Researcher: The target is an archaeal VapC family toxin from a type II toxin-antitoxin system.

Target sequence: MLKERRRSDGELPRGKLVLDTSVIVELLLSTIRGNVIKRMIQDGEIIPYVTHITLAEALYVLCRHIGWRTASEKVTSLVRSGYFIVEDVGRIFELSAKYKCERKVSLADCFTLGLAKYVSAPALFAVREKELADENEKRPFDVQILFLEDLLNSVQRTANVD

Starting minibinder: NPLIAEANRVLDEMVREGILSEGEAQHFKLLAQRAEQQGLNVKFAEKFVRALEAVKEGGKPPSDAELRKARKLINKAAQ

Modelled complex:
Amino acid sequence: MLKERRRSDGELPRGKLVLDTSVIVELLLSTIRGNVIKRMIQDGEIIPYVTHITLAEALYVLCRHIGWRTASEKVTSLVRSGYFIVEDVGRIFELSAKYKCERKVSLADCFTLGLAKYVSAPALFAVREKELADENEKRPFDVQILFLEDLLNSVQRTANVD
Amino acid sequence: NPLIAEANRVLDEMVREGILSEGEAQHFKLLAQRAEQQGLNVKFAEKFVRALEAVKEGGKPPSDAELRKARKLINKAAQ
Repeated sequence: MLKERRRSDGELPRGKLVLDTSVIVELLLSTIRGNVIKRMIQDGEIIPYVTHITLAEALYVLCRHIGWRTASEKVTSLVRSGYFIVEDVGRIFELSAKYKCERKVSLADCFTLGLAKYVSAPALFAVREKELADENEKRPFDVQILFLEDLLNSVQRTANVD
Repeated sequence: NPLIAEANRVLDEMVREGILSEGEAQHFKLLAQRAEQQGLNVKFAEKFVRALEAVKEGGKPPSDAELRKARKLINKAAQ
């Protein structure tokens, strides 16, 4: 029974949220999961943070799917929309490098985690990447790591139980 | 627009005082520019400037609630 909240949002935290490349790509391609995040951003529930590293990765991943011109237009439009806080990687490179030095995760993930540490916010990834998830389980990071598929799969499973 | 110019000045001061990051200030500057281009609602623009000034006067980084309020106000000003 739904009263005041929609369970389609899952249990995503409100407030500051650092978005990994995979989330940005789903948002720009308007996947089902991406549209949930897009709605929450547009409604002001999420304050999304990204780095230029994340934008560059999203751009080349998108380019491989829809070509350079369209991908560039989408990423430029995202930045110009004013919904996203784009932090300079020069502010976080030392934090990110320390994660890379000490943990067995990709450099790109280290920059996402470095930004999350810098702004004191959770880091959101679209899918449960084995390397990142295993590292967090063995030696938890000092930032909260969230996986969109886990959060939305829980809500979808609940909604399908009639 | 004088309210947008005032907002930009307050945002720059907030960065210098360590209250906002450069990315946060740029975010609000882009929202303010968008609001101006879309036909600025003066009432909400004034409320936005006052909300920024209140955070600045507090002397510490804004809470998530204060950030969301400022975003809502400037987005309403983009009416």

Modeller: Every structure and outcome here is a computed prediction, not a laboratory measurement.

Researcher: True or false: the binder swap H27R strengthens binding.

Modeller: False; predicted binding weakens, so H27 stays. In the binder's second helix, this histidine hydrogen-bonds to the backbone of target G82 and F84. Arginine still lies against target Y83 and I85 but bonds to the Y83 backbone instead, while binder R71 loses its contacts with target I41 and I47. The compact ring may fit this stretch of backbone better.

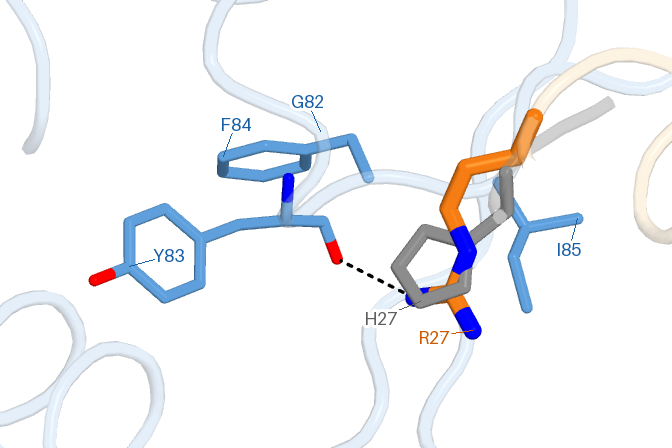
H27R beside target G82, Y83, F84 and I85, with the old side chain gray, the new one orange and target residues blue. Dashes in these pictures mark polar contacts in a single prediction; the text follows the consensus of the predictions, so the two can differ.

Researcher: S21T: good idea or bad idea for binding?

Modeller: Good idea; predicted affinity rises, and this becomes the working design. The binder's loop residue keeps its hydrogen bond to target E87 and now also nestles against E87 and Y118, plausibly thanks to threonine's extra methyl group. The backbone of binder G23 gains a bond to E87, though binder H27 and R71 lose theirs to target G82 and I41, respectively.

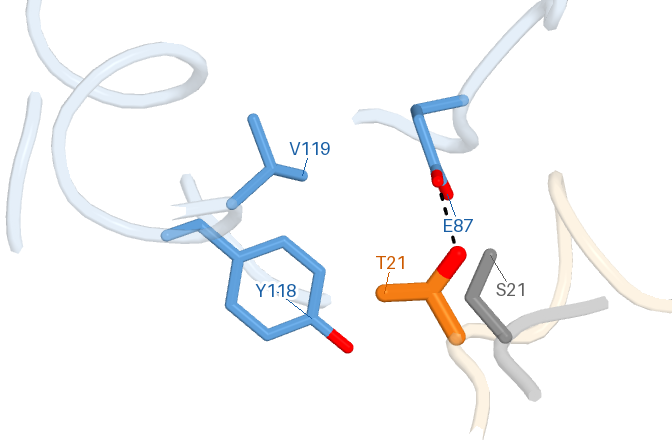
S21T with target E87, Y118 and V119.

Researcher: With E24D/L67I, would the binder hold on more firmly?

Modeller: No, far less firmly in the prediction, so neither swap stays. Binder E24, in helix 2, hydrogen-bonds to target Y49 and rests against Y49 and I85, while L67, in helix 4, meets target K16 and I47. The variant sits differently, with D24 at target T31 and I32 and I67 lacking a steady partner. This step alone cannot separate the two swaps.

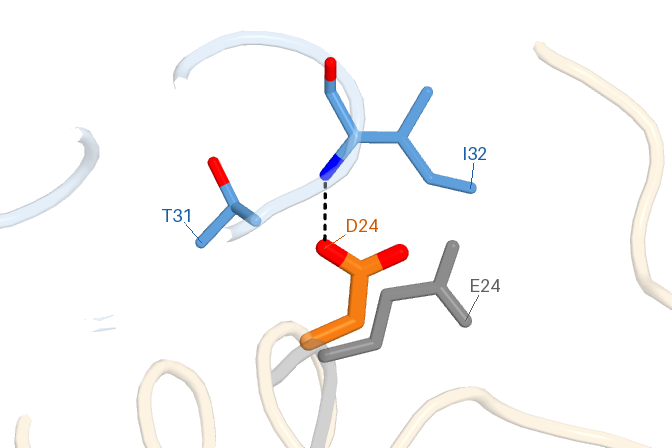
E24D with target T31 and I32, the old binder overlaid on the new pose.

Researcher: If R71F were made, would binding suffer?

Modeller: Yes, it is predicted to suffer, so R71 stays. In the working design, this helix 4 arginine touches target I47 and hydrogen-bonds to the Y83 backbone. Phenylalanine contacts target I47 and I85, but its ring cannot make that bond. The added hydrophobic contact apparently fails to compensate, even with binder H27 regaining its bond to target G82.

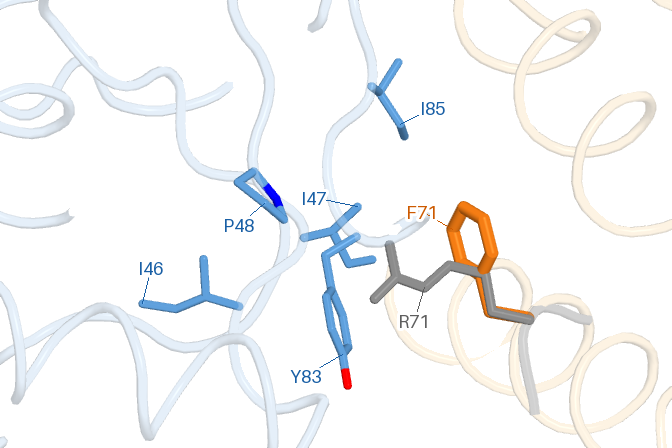
R71F among target I46, I47, P48, Y83 and I85.

Researcher: Verdict on N75K?

Modeller: Beneficial for predicted binding, and it joins the working design. Binder N75, in helix 4, has no stable target contact, and the longer lysine only grazes target G82 and Y83. A like-charge encounter between binder E22 and target D88 also disappears. That might help, but the contacts offer no clear explanation.

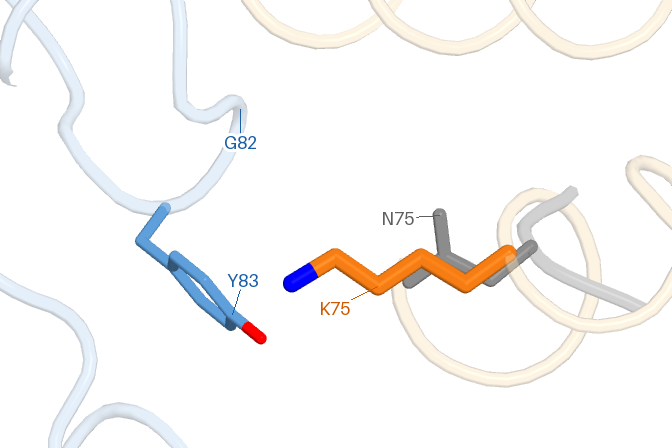
N75K near target G82 and Y83.

Researcher: True or false: E24D alone strengthens binding.

Modeller: False; modelled binding gets far weaker, and E24 stays. The binder again shifts, trading this residue's contacts with target Y49 and I85 for T31 and I32, so that shift does not require L67I. Aspartate keeps the charge but is one carbon shorter, suggesting that reach to Y49 matters.

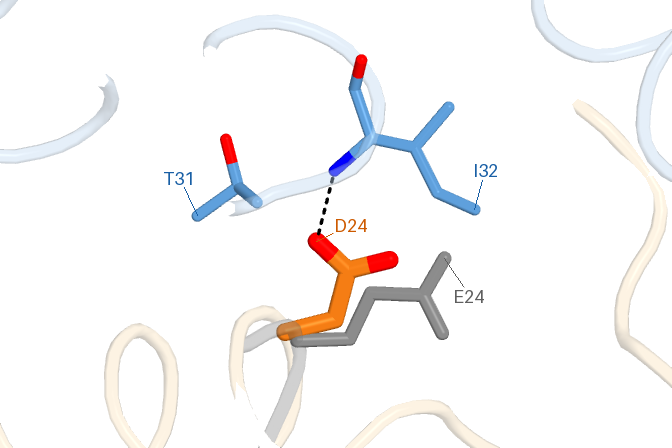
E24D beside target T31 and I32, with the old binder superimposed on the new pose.

Researcher: Is E24Q/L67E a good or bad idea?

Modeller: Bad; expected binding drops sharply, and both swaps are discarded. The variant cannot be placed reliably, so its contacts are unknown. Glutamine keeps the length of binder E24 but changes the carboxylate facing target Y49 to an amide, while L67E puts a charge where leucine meets target K16 and hydrophobic I47. Either could be responsible.

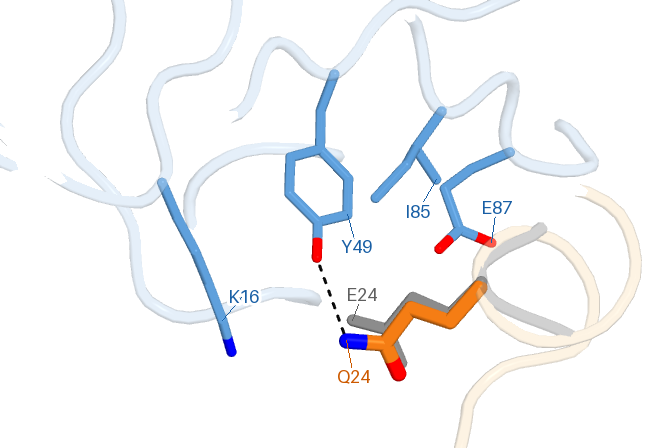
E24Q with target K16, Y49, I85 and E87.

Researcher: Would E22F/G23N give a firmer hold?

Modeller: No, the computed hold is weaker, and the working design stands. In binder helix 2, E22 brushes target E87 and R91, whereas F22 finds no lasting partner. N23 touches target V86 and E87, with a hydrogen bond to E87 in place of glycine's backbone bond. Binder R68 and K72 also gain salt bridges to target E45. Added contacts evidently guarantee nothing, and neither swap can be singled out.

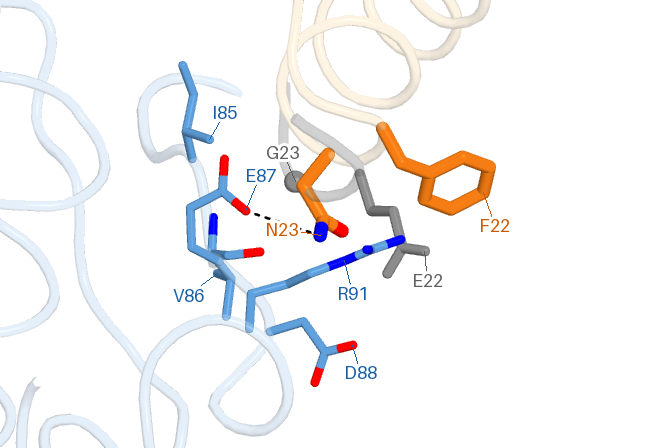
E22F/G23N with target I85, V86, E87, D88 and R91.

Researcher: Would binding suffer with G23I/L30T?

Modeller: Yes, severely, according to the prediction, so neither is kept. Binder G23 bonds through its backbone to target E87, and L30, further along helix 2, skims target V79 and G82. No dependable arrangement emerges for the variant. Branched isoleucine may crowd the approach to E87, but L30T could contribute too.

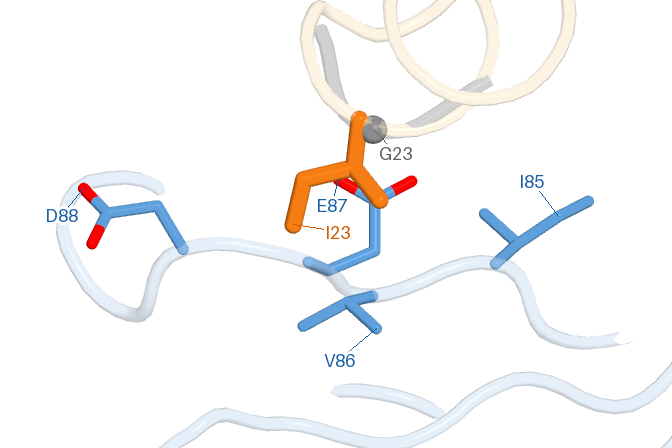
G23I near target I85, V86, E87 and D88, with the variant overlaid on the earlier pose.

Researcher: Your verdict on L30R?

Modeller: Detrimental to predicted binding, so L30 stays. Leucine's faint contact with target V79 and G82 gives way to no consistent contact. A nonpolar side chain may suit that edge better than a charged one, though so little contact is thin evidence.

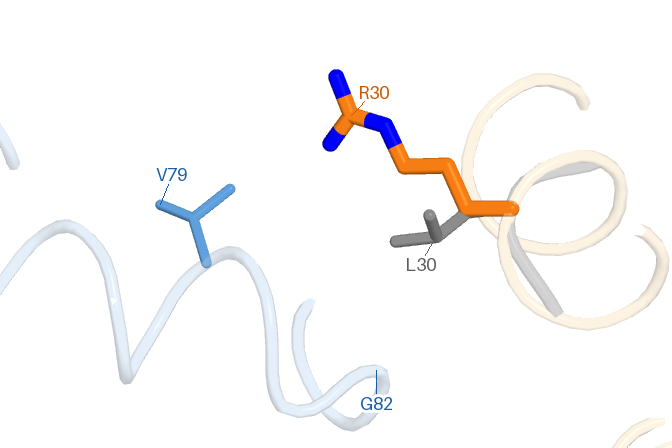
L30R near target V79 and G82.

Researcher: True or false: T21Q improves binding.

Modeller: False; predicted binding is far weaker, and T21 is retained. Threonine hydrogen-bonds to target E87 and sits against Y118, whereas the glutamine variant has no trustworthy placement. Serine and threonine both make the E87 bond, so this loop position seems to favor a short side chain with a hydroxyl.

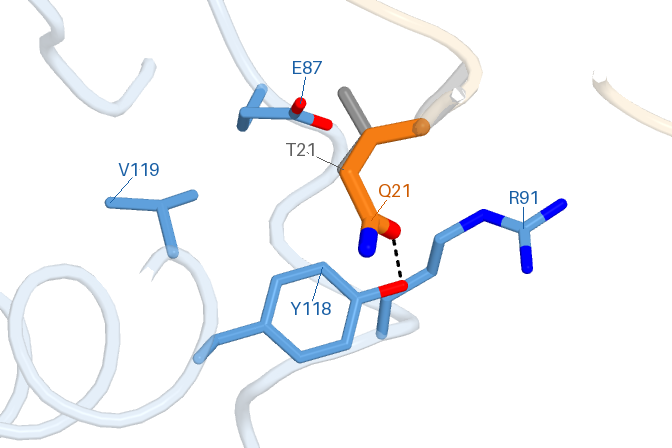
T21Q with target E87, R91, Y118 and V119.

Researcher: E24M: good idea or bad?

Modeller: Bad; computed affinity falls steeply, so E24 remains. Where the variant would sit is uncertain. Methionine has roughly glutamate's reach and could in principle lie against target Y49 and I85, but it is a poor hydrogen-bond partner for the tyrosine. Length alone appears insufficient.

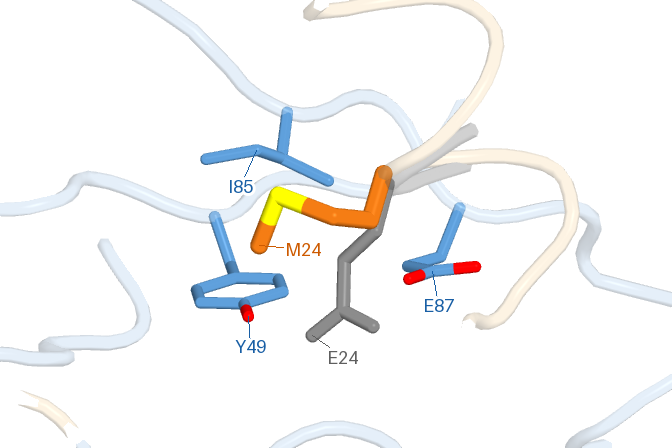
E24M beside target Y49, I85 and E87.

Researcher: Would the binder grip more firmly with L31F?

Modeller: No, far less firmly as modelled, so L31 stays. Both side chains rest on target G82 from binder helix 2, and binder H27 even recovers its bond to the G82 backbone. The ring may be too bulky, but the contacts do not explain so large a loss.

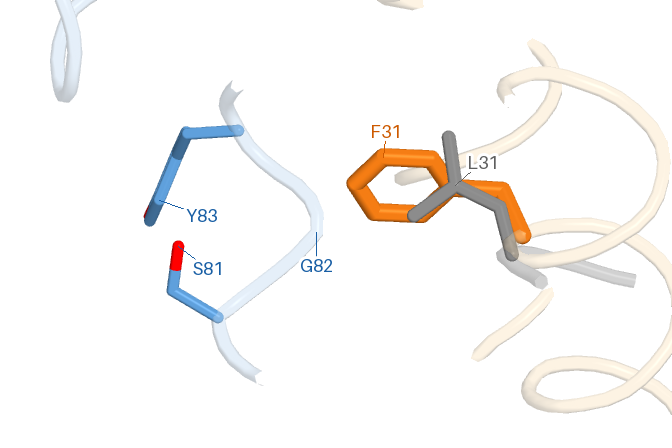
L31F with target S81, G82 and Y83.

Researcher: If E57A/D64A were made, would binding suffer?

Modeller: No, it is predicted to improve, and both swaps enter the working design. Binder position 57, in helix 3, has no steady target contact either way. In helix 4, A64 keeps aspartate's contact with target G15 but loses those with K16, which now bonds to the backbone of binder P62.

Binder R68 gains contact with target G44, R68 and R71 leave target I47, and binder R34 loses its bond to target S81. Removing two negative charges may help the binder settle, but neither swap can be credited alone.

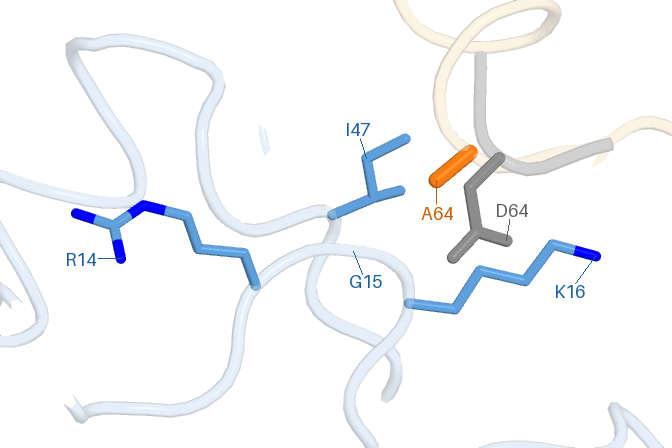
D64A with target R14, G15, K16 and I47.

Researcher: Verdict on G23E/A64R?

Modeller: Strongly detrimental in the prediction, so both are dropped. The variant has no reliable position on the target. Glutamate adds a negative charge where binder G23 bonds to target E87, and arginine adds a positive one where binder A64 touches target G15, between R14 and K16. Repulsion or crowding at either site is plausible.

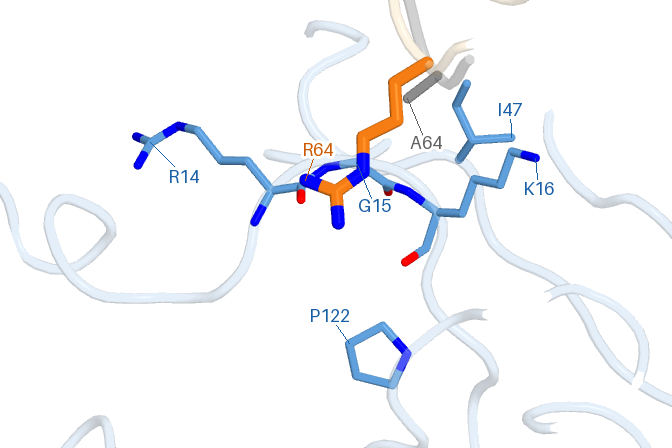
A64R near target R14, G15, K16, I47 and P122, with the variant overlaid on the earlier pose.

Researcher: True or false: H27F/R34S strengthens binding.

Modeller: False; expected binding is much weaker, and neither is adopted. Binder F27 lies along target G82 through I85 but lacks histidine's bond to the F84 backbone. Binder R34, also in helix 2, bonds to the backbone of target R80, while the short serine makes no lasting contact. Binder R71 also loses its bond to target Y83. These lost bonds probably matter, though each swap's share is unknown.

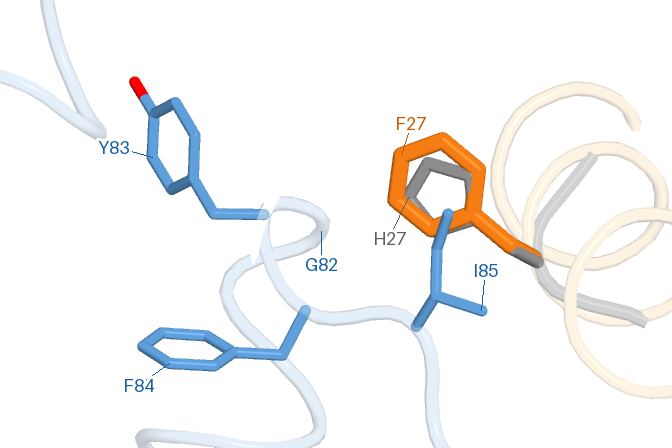
H27F beside target G82, Y83, F84 and I85.

Researcher: Is E24A a good or bad idea for binding?

Modeller: Bad; predicted binding drops greatly, and E24 stays. The variant cannot be positioned with confidence. Alanine has neither glutamate's reach toward target Y49 and I85 nor a side-chain group to hydrogen-bond with Y49, consistent with this site needing both.

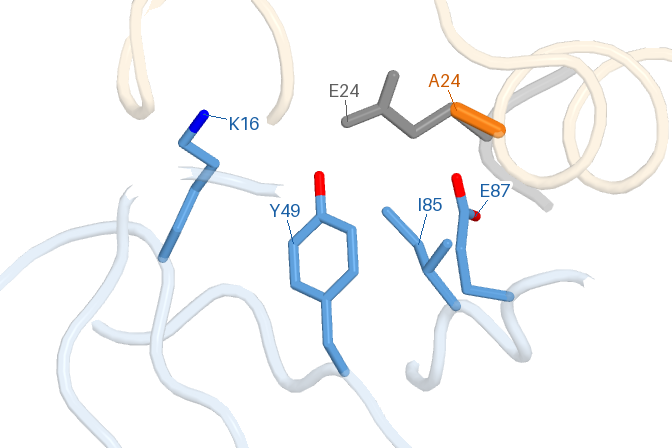
E24A with target K16, Y49, I85 and E87.

Researcher: Which design is best overall?

Modeller: The one carrying S21T/E57A/D64A/N75K. It is predicted to bind far better than the starting design, with a confidently modelled interface.

Final sequence: NPLIAEANRVLDEMVREGILTEGEAQHFKLLAQRAEQQGLNVKFAEKFVRALEAVKAGGKPPSAAELRKARKLIKKAAQ

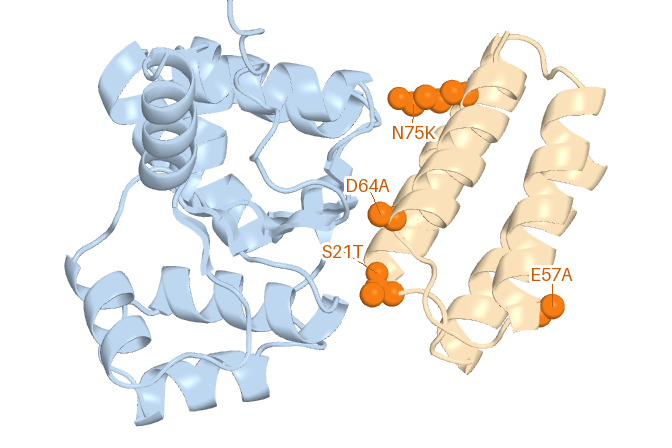
The final complex, with the target pale blue, the binder pale orange and the side chains changed by S21T/E57A/D64A/N75K as orange spheres.

Researcher: What does this target want from a binder?

Modeller: The predictions most clearly favor glutamate at binder position 24, reaching target Y49 and I85. Around target E87, they favor a short hydroxyl side chain at binder 21, preferably threonine, and keeping G23, while binder E22 pairs with target R91. Binder H27, R34, R68 and R71 supply hydrogen bonds to the target backbone at F84, R80, G44 and Y83, respectively.

Binder A64 and L67 provide nonpolar contact with target G15 and I47, and the backbone of binder P62 meets target K16. Lysine at binder 75 and the alanine pair at 57 and 64 are favored for less clear reasons, as are the leucines at 30 and 31.

The predictions argue against shortening binder E24 or making it nonpolar, glutamine at 21, arginine at 27 or 30, and phenylalanine at 31 or 71. Larger residues at 23 and phenylalanine at 27 also look risky, though that evidence comes only from paired swaps.